# Side-chain swaps in a nanobody against an ESAT-6-like protein

The starting design was a nanobody (VHH), modelled with its CDR loops against a largely helical surface of an ESAT-6-like protein from Allokutzneria.

Target sequence, possibly one domain of the protein: MTQYEVNAEAMGKASVDVARVRDQLVGQLNSLRGQLEPLQGQWKGEASKAFQTLMRSWGEQTLKLNNALGVISDQLGQSGKSYIRREQQATEGMSSIRAGLEGL

Starting nanobody: QVQLQESGGGLVQAGDSLRLSCAASGRDFDLLLFGWFRQAPGKEREFVAASGSKTKYADSVKGRFTISRNNAKNTVYLQMNSLKPEDTAVYYCVAYLILNLGPPDDWDEYDYWGQGTQVTVSS

Folding the sequences together gives this model.
Amino acid sequence: MTQYEVNAEAMGKASVDVARVRDQLVGQLNSLRGQLEPLQGQWKGEASKAFQTLMRSWGEQTLKLNNALGVISDQLGQSGKSYIRREQQATEGMSSIRAGLEGL
Amino acid sequence: QVQLQESGGGLVQAGDSLRLSCAASGRDFDLLLFGWFRQAPGKEREFVAASGSKTKYADSVKGRFTISRNNAKNTVYLQMNSLKPEDTAVYYCVAYLILNLGPPDDWDEYDYWGQGTQVTVSS
Repeated sequence: MTQYEVNAEAMGKASVDVARVRDQLVGQLNSLRGQLEPLQGQWKGEASKAFQTLMRSWGEQTLKLNNALGVISDQLGQSGKSYIRREQQATEGMSSIRAGLEGL
Repeated sequence: QVQLQESGGGLVQAGDSLRLSCAASGRDFDLLLFGWFRQAPGKEREFVAASGSKTKYADSVKGRFTISRNNAKNTVYLQMNSLKPEDTAVYYCVAYLILNLGPPDDWDEYDYWGQGTQVTVSS
């Protein structure tokens, strides 16, 4: 396996790993919500309202993080494919030059 | 970021069933919980149903309406059975963040709204 094939495989693996981290984050957030939601009706007052405001703000930042992780995963997958194509084109170009020289 | 598009509305007769669909776009479907509101002519927006740790229904639709979702299709449904003329309204798909605790009753606590689909139930 050539160095550029190793690099492209690493980018592909990183893409999958980022997607898995995103899925784990979503699962953990759902679990947290399930643990906290039953408390909503039993906990009242100014501290409870402040906590709900913080949870809403955190939810908004989590949307941004989830989107960013998705973009990063996509970019790593595409970069790996583009890297392989460029290296293969350069290798094929050199082989064509070599074959032309040998014909002389 | 999140776009919601309802479909499946129409004119039906009392006693009929109808299923509304809501297609959600974007990566955020798994971070959202969904609900439905409706607005009859000349009335304020009325809570219909929403998901959370427990699914919540308005008393006027309990036992007749069912909210569900298909995560593979990024789609939310409202199955409406035993329709009555008083169910006539524009139905809106709505969403709120998974970290917002409990489905709110108030329309102004939902950040994401579709354009609505008309349901008309004739006698």

Residues are numbered sequentially along each chain, without an antibody numbering scheme. All structures and binding effects here are computed, and only experiments could confirm them.

In CDR1, the binder's R27 formed a salt bridge with target D74, and its L31 lay against target V26, T62, L63 and N66. In CDR2, S53 hydrogen-bonded to target E37. CDR3 laid L97, I98, L99 and L101 across the helices, while its D111 paired with target R56.

Each candidate was made from the running best, initially this design, and its swaps were carried forward only if it improved on it.

## 1. D30T

On this prediction, D30T in CDR1 would leave binding about the same. The aspartate had rested against target V26, whereas threonine only grazed V26 and N30. Small contacts came and went elsewhere, and the negative charge appeared dispensable.

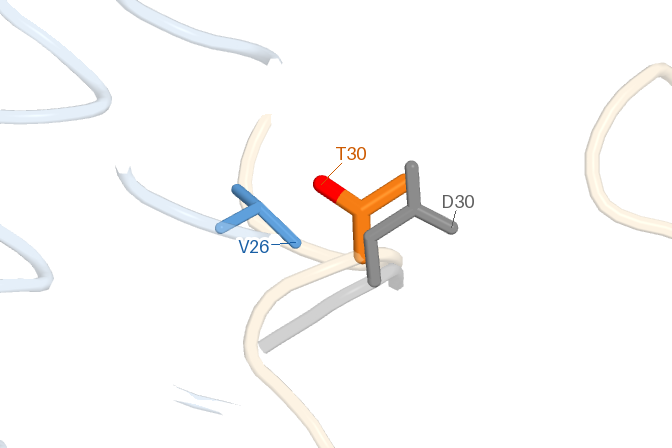
D30T beside target V26, with the old side chain gray, the new one orange and target residues blue. The close-ups each come from a single predicted structure, whose polar contacts are dashed; a bond that most other predictions lack is treated as absent in the text.

## 2. I98E

In simulations of the complex, the I98E variant was predicted to bind less favorably than the running best. This CDR3 isoleucine had contacted target L29, N30 and R33, with a backbone hydrogen bond to R33. The variant could not be placed reliably. Glutamate might have paired with R33, but a charge beside the nonpolar L29 probably cost more.

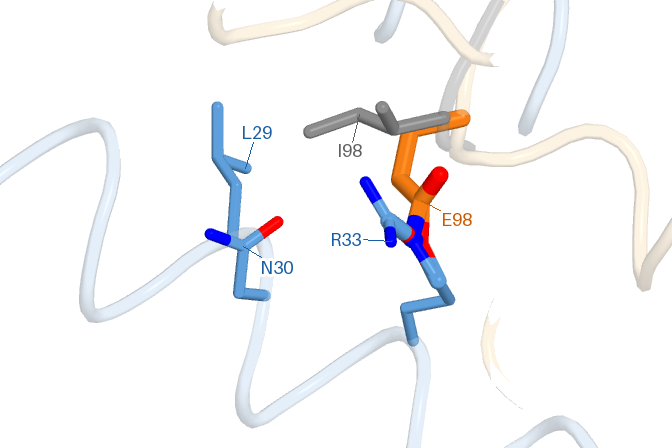
I98E with target L29, N30 and R33.

## 3. L31P and Y96Q

The predicted interaction suffered when L31P and Y96Q were made together. Binder L31 had filled the patch around target V26 and L63, while Y96 in CDR3 had no steady contact. No dependable pose emerged. Lost leucine packing was a plausible cause, though this pair could not separate the swaps.

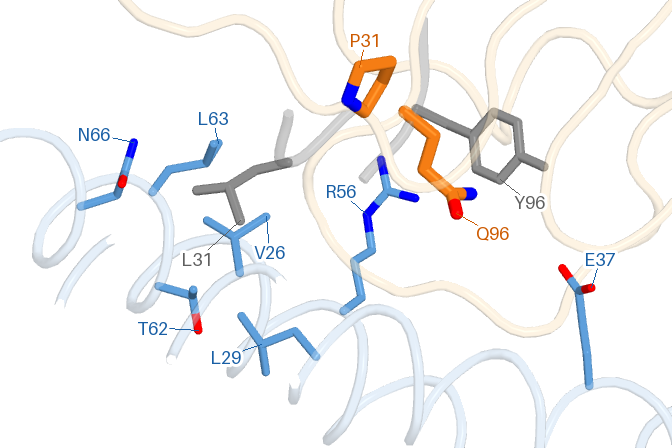
L31P and Y96Q laid onto the earlier pose, with target residues including V26, E37, R56 and L63.

## 4. N100E

With N100E in CDR3, the modelled complex was likely about as tight as with the running best. Asparagine had only brushed target R56, and glutamate formed a salt bridge with it. The cost of stripping water from both charges may have offset their attraction.

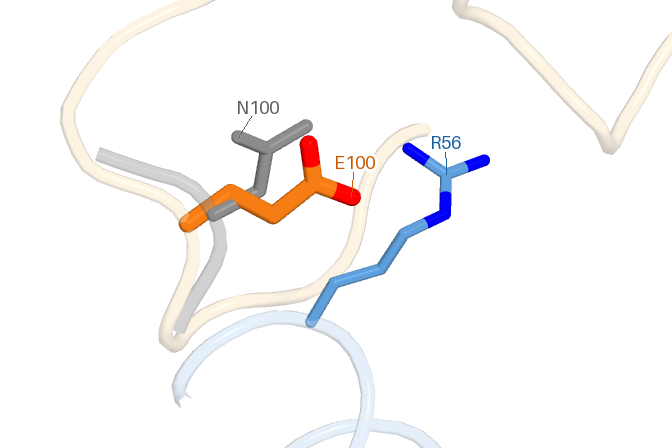
N100E beside target R56.

## 5. S53N

Adding S53N was expected to make little difference to binding. Asparagine kept the backbone hydrogen bond to target E37, lost serine's other bond to that residue and gained one to target R33. Binder I98 and G102 lost backbone bonds to R33 and E37, respectively, so gains and losses apparently balanced.

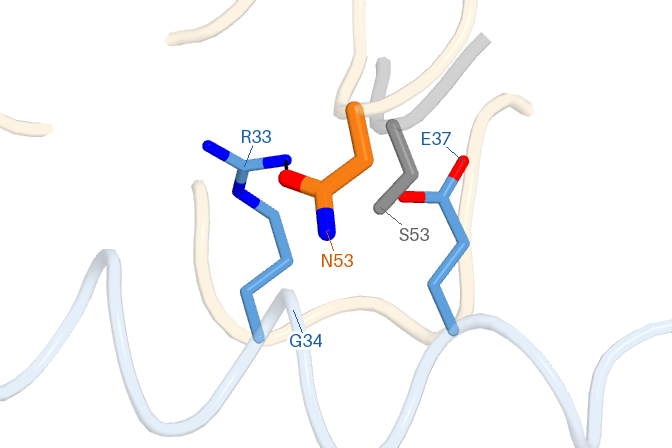
S53N with target R33, G34 and E37.

## 6. L97E and L101R

On this prediction, L97E with L101R would weaken binding. Binder L97 had lain against target G59, E60 and L63, and L101 against L36, E37, Q40 and F51. The new arrangement was uncertain. Glutamate could have been repelled by E60, and arginine may have suited the nonpolar L36 and F51 poorly.

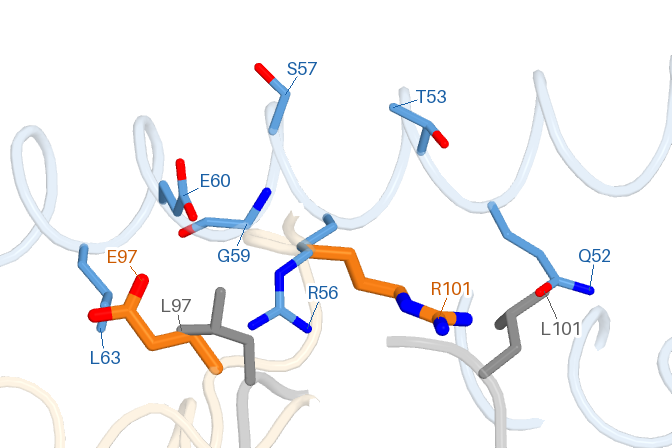
L97E and L101R laid onto the earlier pose, with target residues including Q52, R56, E60 and L63.

## 7. N100H and G102Y

The variant with N100H and G102Y was computed to bind less favorably than the running best. Binder N100 had made little contact, but the G102 backbone had hydrogen-bonded to target E37 and Q40. Modelling settled on no clear pose. A bulky ring replacing glycine may have disturbed that close approach, although histidine could have contributed.

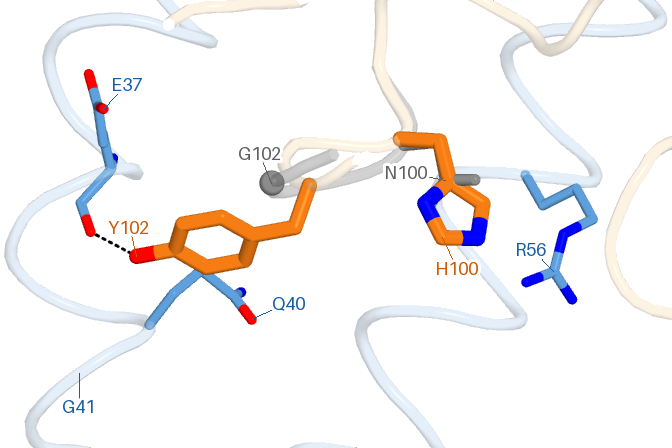
N100H and G102Y with target E37, Q40, G41 and R56.

## 8. L31T and K54A

The modelled interaction suffered with L31T and K54A, and the binder's position became uncertain. Threonine is shorter and more polar than leucine, so it probably covered target V26 and L63 less well. Binder K54 in CDR2 had no lasting target contact, but an indirect effect remained possible.

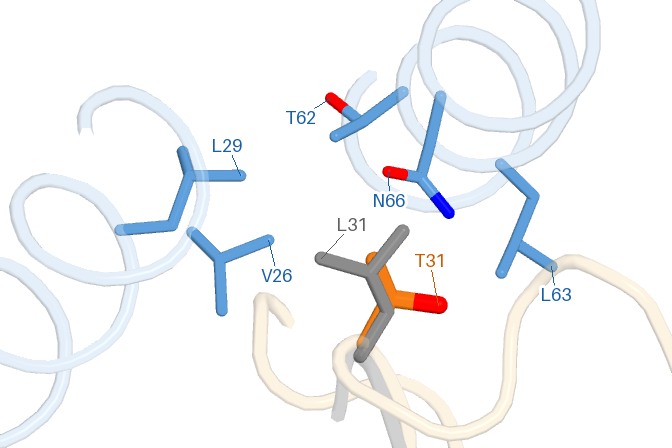
L31T laid onto the earlier pose, with target V26, L29, T62, L63 and N66.

## 9. L99P

The complex bearing L99P was predicted to be about as tight as with the running best. Leucine had reached target L29, M55, W58 and G59. Proline instead met R33 in a shifted pose, where binder L31 gained contact with target L29 and a backbone bond to R33. This rearrangement may have compensated for the lost packing.

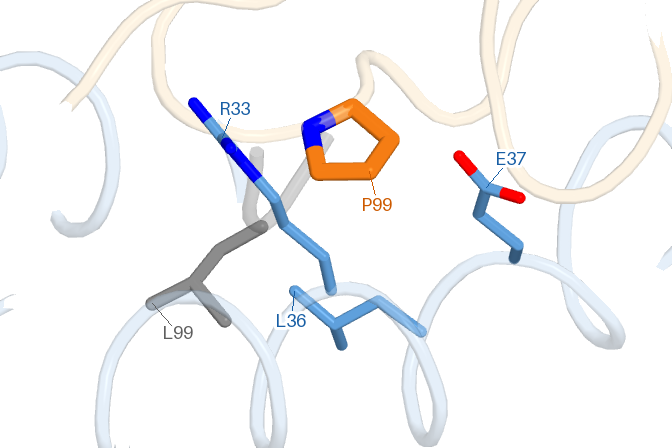
L99P near target R33, L36 and E37, with the old binder laid onto the new pose.

## 10. L33Q and L99M

Adding L33Q and L99M was expected to weaken binding, and left no trustworthy pose. Binder L33 in CDR1 had leaned on target R33, a contact that polar glutamine may have supported less well. Methionine preserved the nonpolar character of position 99 but changed its shape. Either swap could have been responsible.

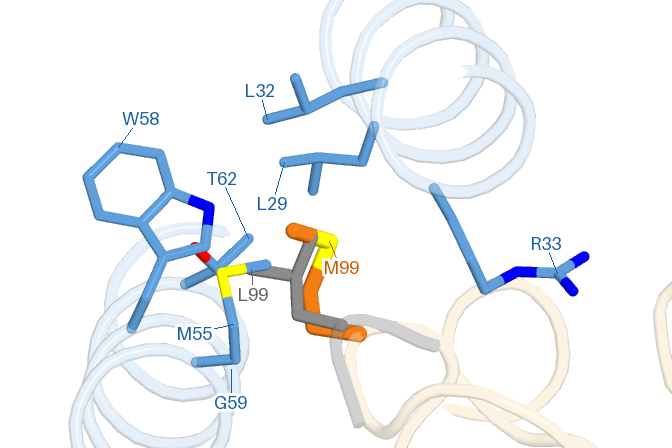
L99M with target residues including L29, M55, W58 and G59.

## 11. L31P

On this prediction, L31P alone would make binding weaker. As in candidate 3, the binder could not be positioned with confidence, so Y96Q was not needed for a loss. Proline restricts the backbone and lacks leucine's reach, which probably left the patch around target V26 and L63 poorly filled.

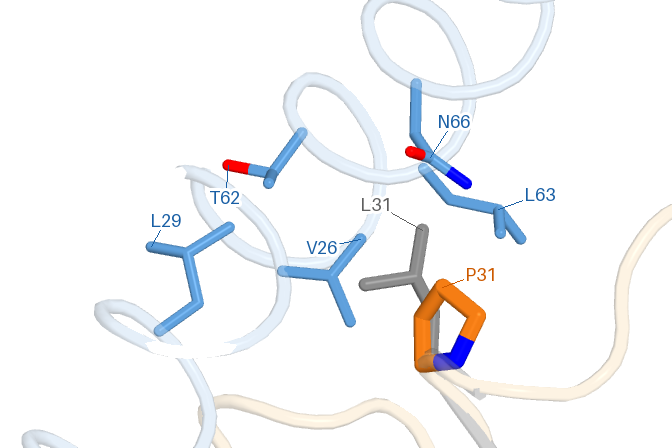
L31P with target V26, L29, T62, L63 and N66.

## 12. G52Y

In simulations, the G52Y variant was predicted to bind more favorably than the running best. Glycine in CDR2 had scarcely reached target R33 and E37, whereas tyrosine lay against E37. Binder N100 also gained a backbone bond to R33. The ring probably filled unused space, outweighing lost contacts at binder D30, L31 and L101. This candidate became the running best, and G52Y was carried forward.

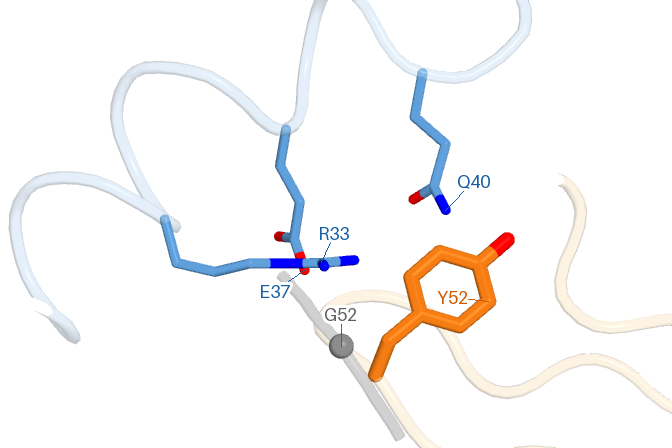
G52Y with target R33, E37 and Q40.

## 13. G102R

The predicted interaction suffered greatly with G102R. In the running best, this glycine's backbone hydrogen-bonded to target Q40, and with arginine no reliable pose was found. Together with candidate 7, this suggested that the loop needed glycine's small size or backbone freedom here.

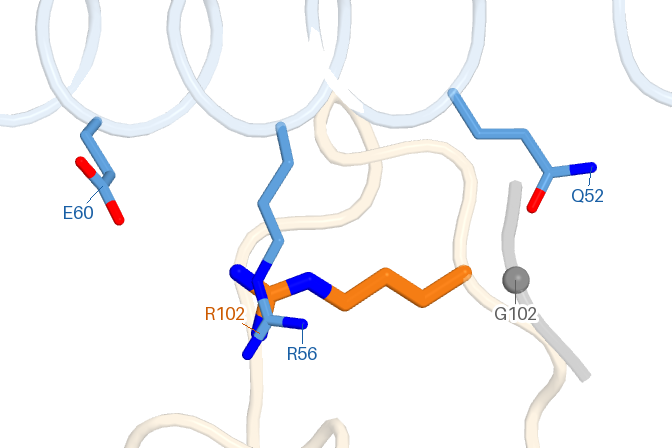
G102R laid onto the earlier pose, with target Q52, R56 and E60.

## 14. L31W

The modelled complex bearing L31W was likely far looser than with the running best. Binder L31 had by then been nestled among target V26, L29, L63 and N66, and the tryptophan variant had no well-defined placement. Its large ring probably overfilled the site, suggesting that fit mattered as well as hydrophobicity.

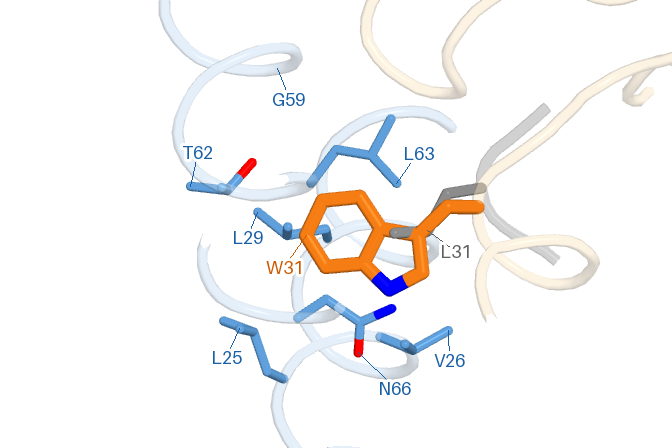
L31W with target residues including V26, L29, L63 and N66.

## 15. D28L and S53T

Adding D28L and S53T was expected to weaken binding. Binder D28 had touched target L63 and hydrogen-bonded to N66, a bond leucine's side chain cannot make. Threonine retained the hydroxyl of S53 but may have crowded target E37. With the pose unresolved, neither explanation could be singled out.

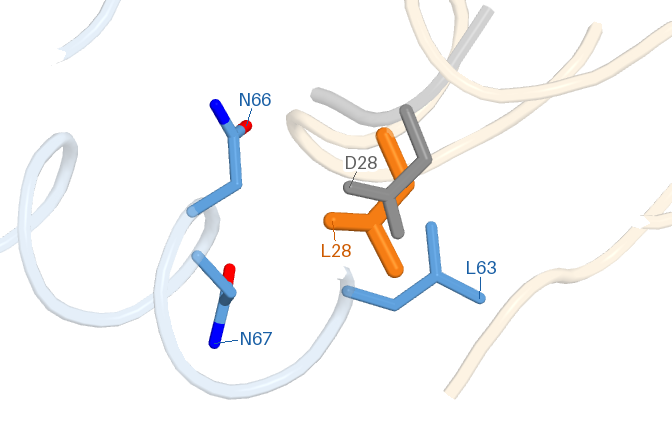
D28L with target L63, N66 and N67.

## 16. L31S and D108Q

On this prediction, L31S with D108Q would make binding weaker. No convincing pose remained. Small, polar serine was unlikely to replace leucine against target V26, L29 and L63. Binder D108 in CDR3 had only skimmed target R56, though losing its charge may also have mattered.

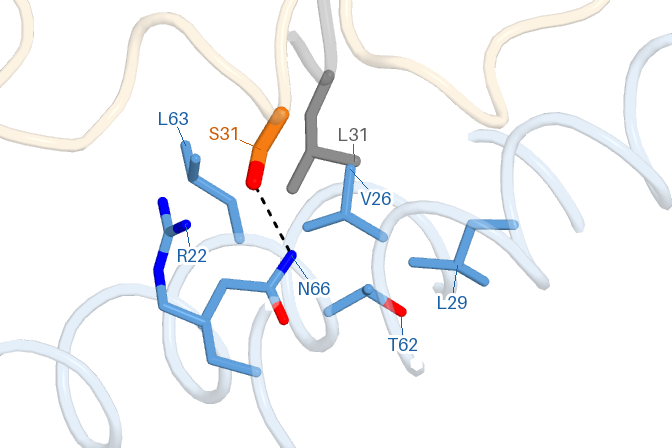
L31S with target residues including V26, L29, L63 and N66.

## 17. R27G and L99I

The variant with R27G and L99I was predicted to bind less favorably than the running best, and its placement was unclear. Glycine removed the side chain that had paired with target D74 and covered G70 and V71. Isoleucine changed the branching beside target M55 and W58. The lost salt bridge was a plausible cause, but was never tested alone.

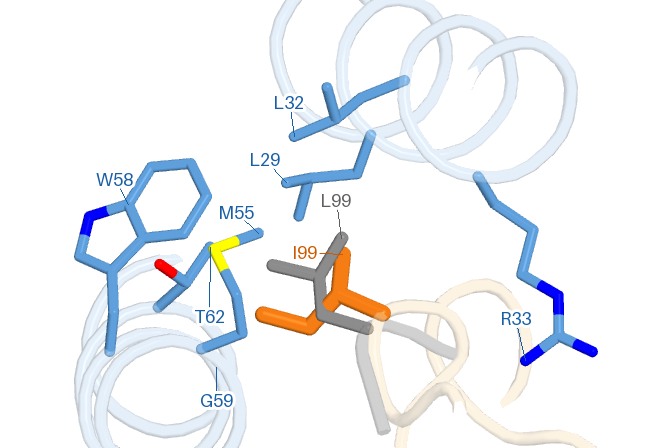
L99I with target residues including L29, M55, W58 and G59.

## 18. L97P and L101I

The predicted interaction benefited greatly from L97P with L101I. Proline kept leucine's contacts with target G59, E60 and L63, and may have stiffened CDR3. Isoleucine stayed against target F51 while exchanging R33 and L36 for Q52.

Elsewhere, binder D30 gained a backbone bond to target N30, binder L32 met target L63, and binder Y96 hydrogen-bonded to target Q40. Binder L99 lost touch with target L29 and G59. The gain may have come from this wider reseating, and could not be credited to either swap alone. Both were kept.

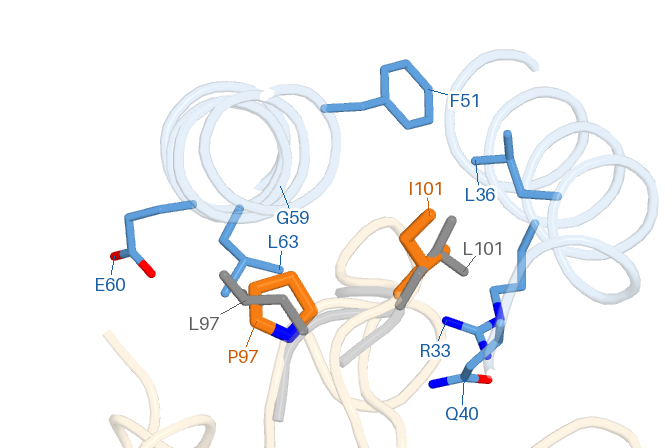
L97P and L101I with target residues including L36, F51, G59, E60 and L63.

## The final design

Candidate 18 was the best overall, carrying G52Y, L97P and L101I. It was predicted to bind far better than the start, with moderate confidence in the modelled interface.

Final nanobody: QVQLQESGGGLVQAGDSLRLSCAASGRDFDLLLFGWFRQAPGKEREFVAASYSKTKYADSVKGRFTISRNNAKNTVYLQMNSLKPEDTAVYYCVAYPILNIGPPDDWDEYDYWGQGTQVTVSS

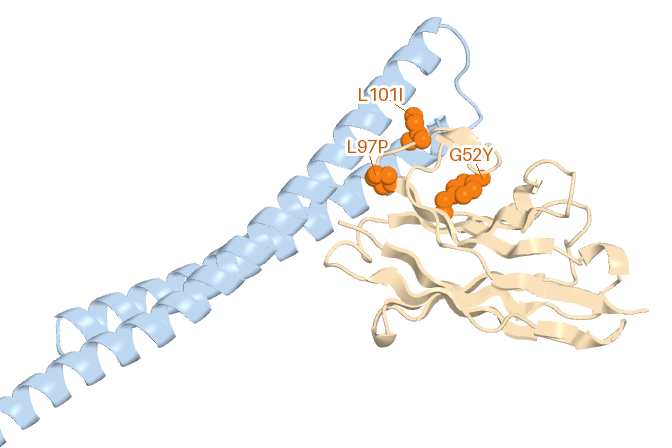
The final complex, with the target pale blue, the binder pale orange and the changed side chains as orange spheres.

## What this target wants from a binder

The predictions favored nonpolar side chains fitted closely to the helices. Leucine at binder position 31 suited target V26, L29 and L63, and every candidate that replaced it fared worse. Isoleucine at 98 suited target L29 and R33, and tyrosine at 52 added contact with E37. Proline at 97, beside target L63, and isoleucine at 101, beside F51, were favored as a pair. Leucine at 99 covered target M55 and W58, although proline was tolerated in a shifted pose.

Among polar contacts, the models favored keeping glycine at binder position 102 for its backbone bond to target Q40. The best design also retained binder R27 against target D74, D28 against N66, S53 against E37, and E109 and D111 against R56, though their individual worth was not established.

The predictions argued against proline or tryptophan at binder position 31, glutamate at 98 and arginine at 102. On weaker evidence from paired swaps, they also disfavored small polar residues at 31 and charges at 97 and 101. An extra salt bridge from position 100 brought no clear predicted gain.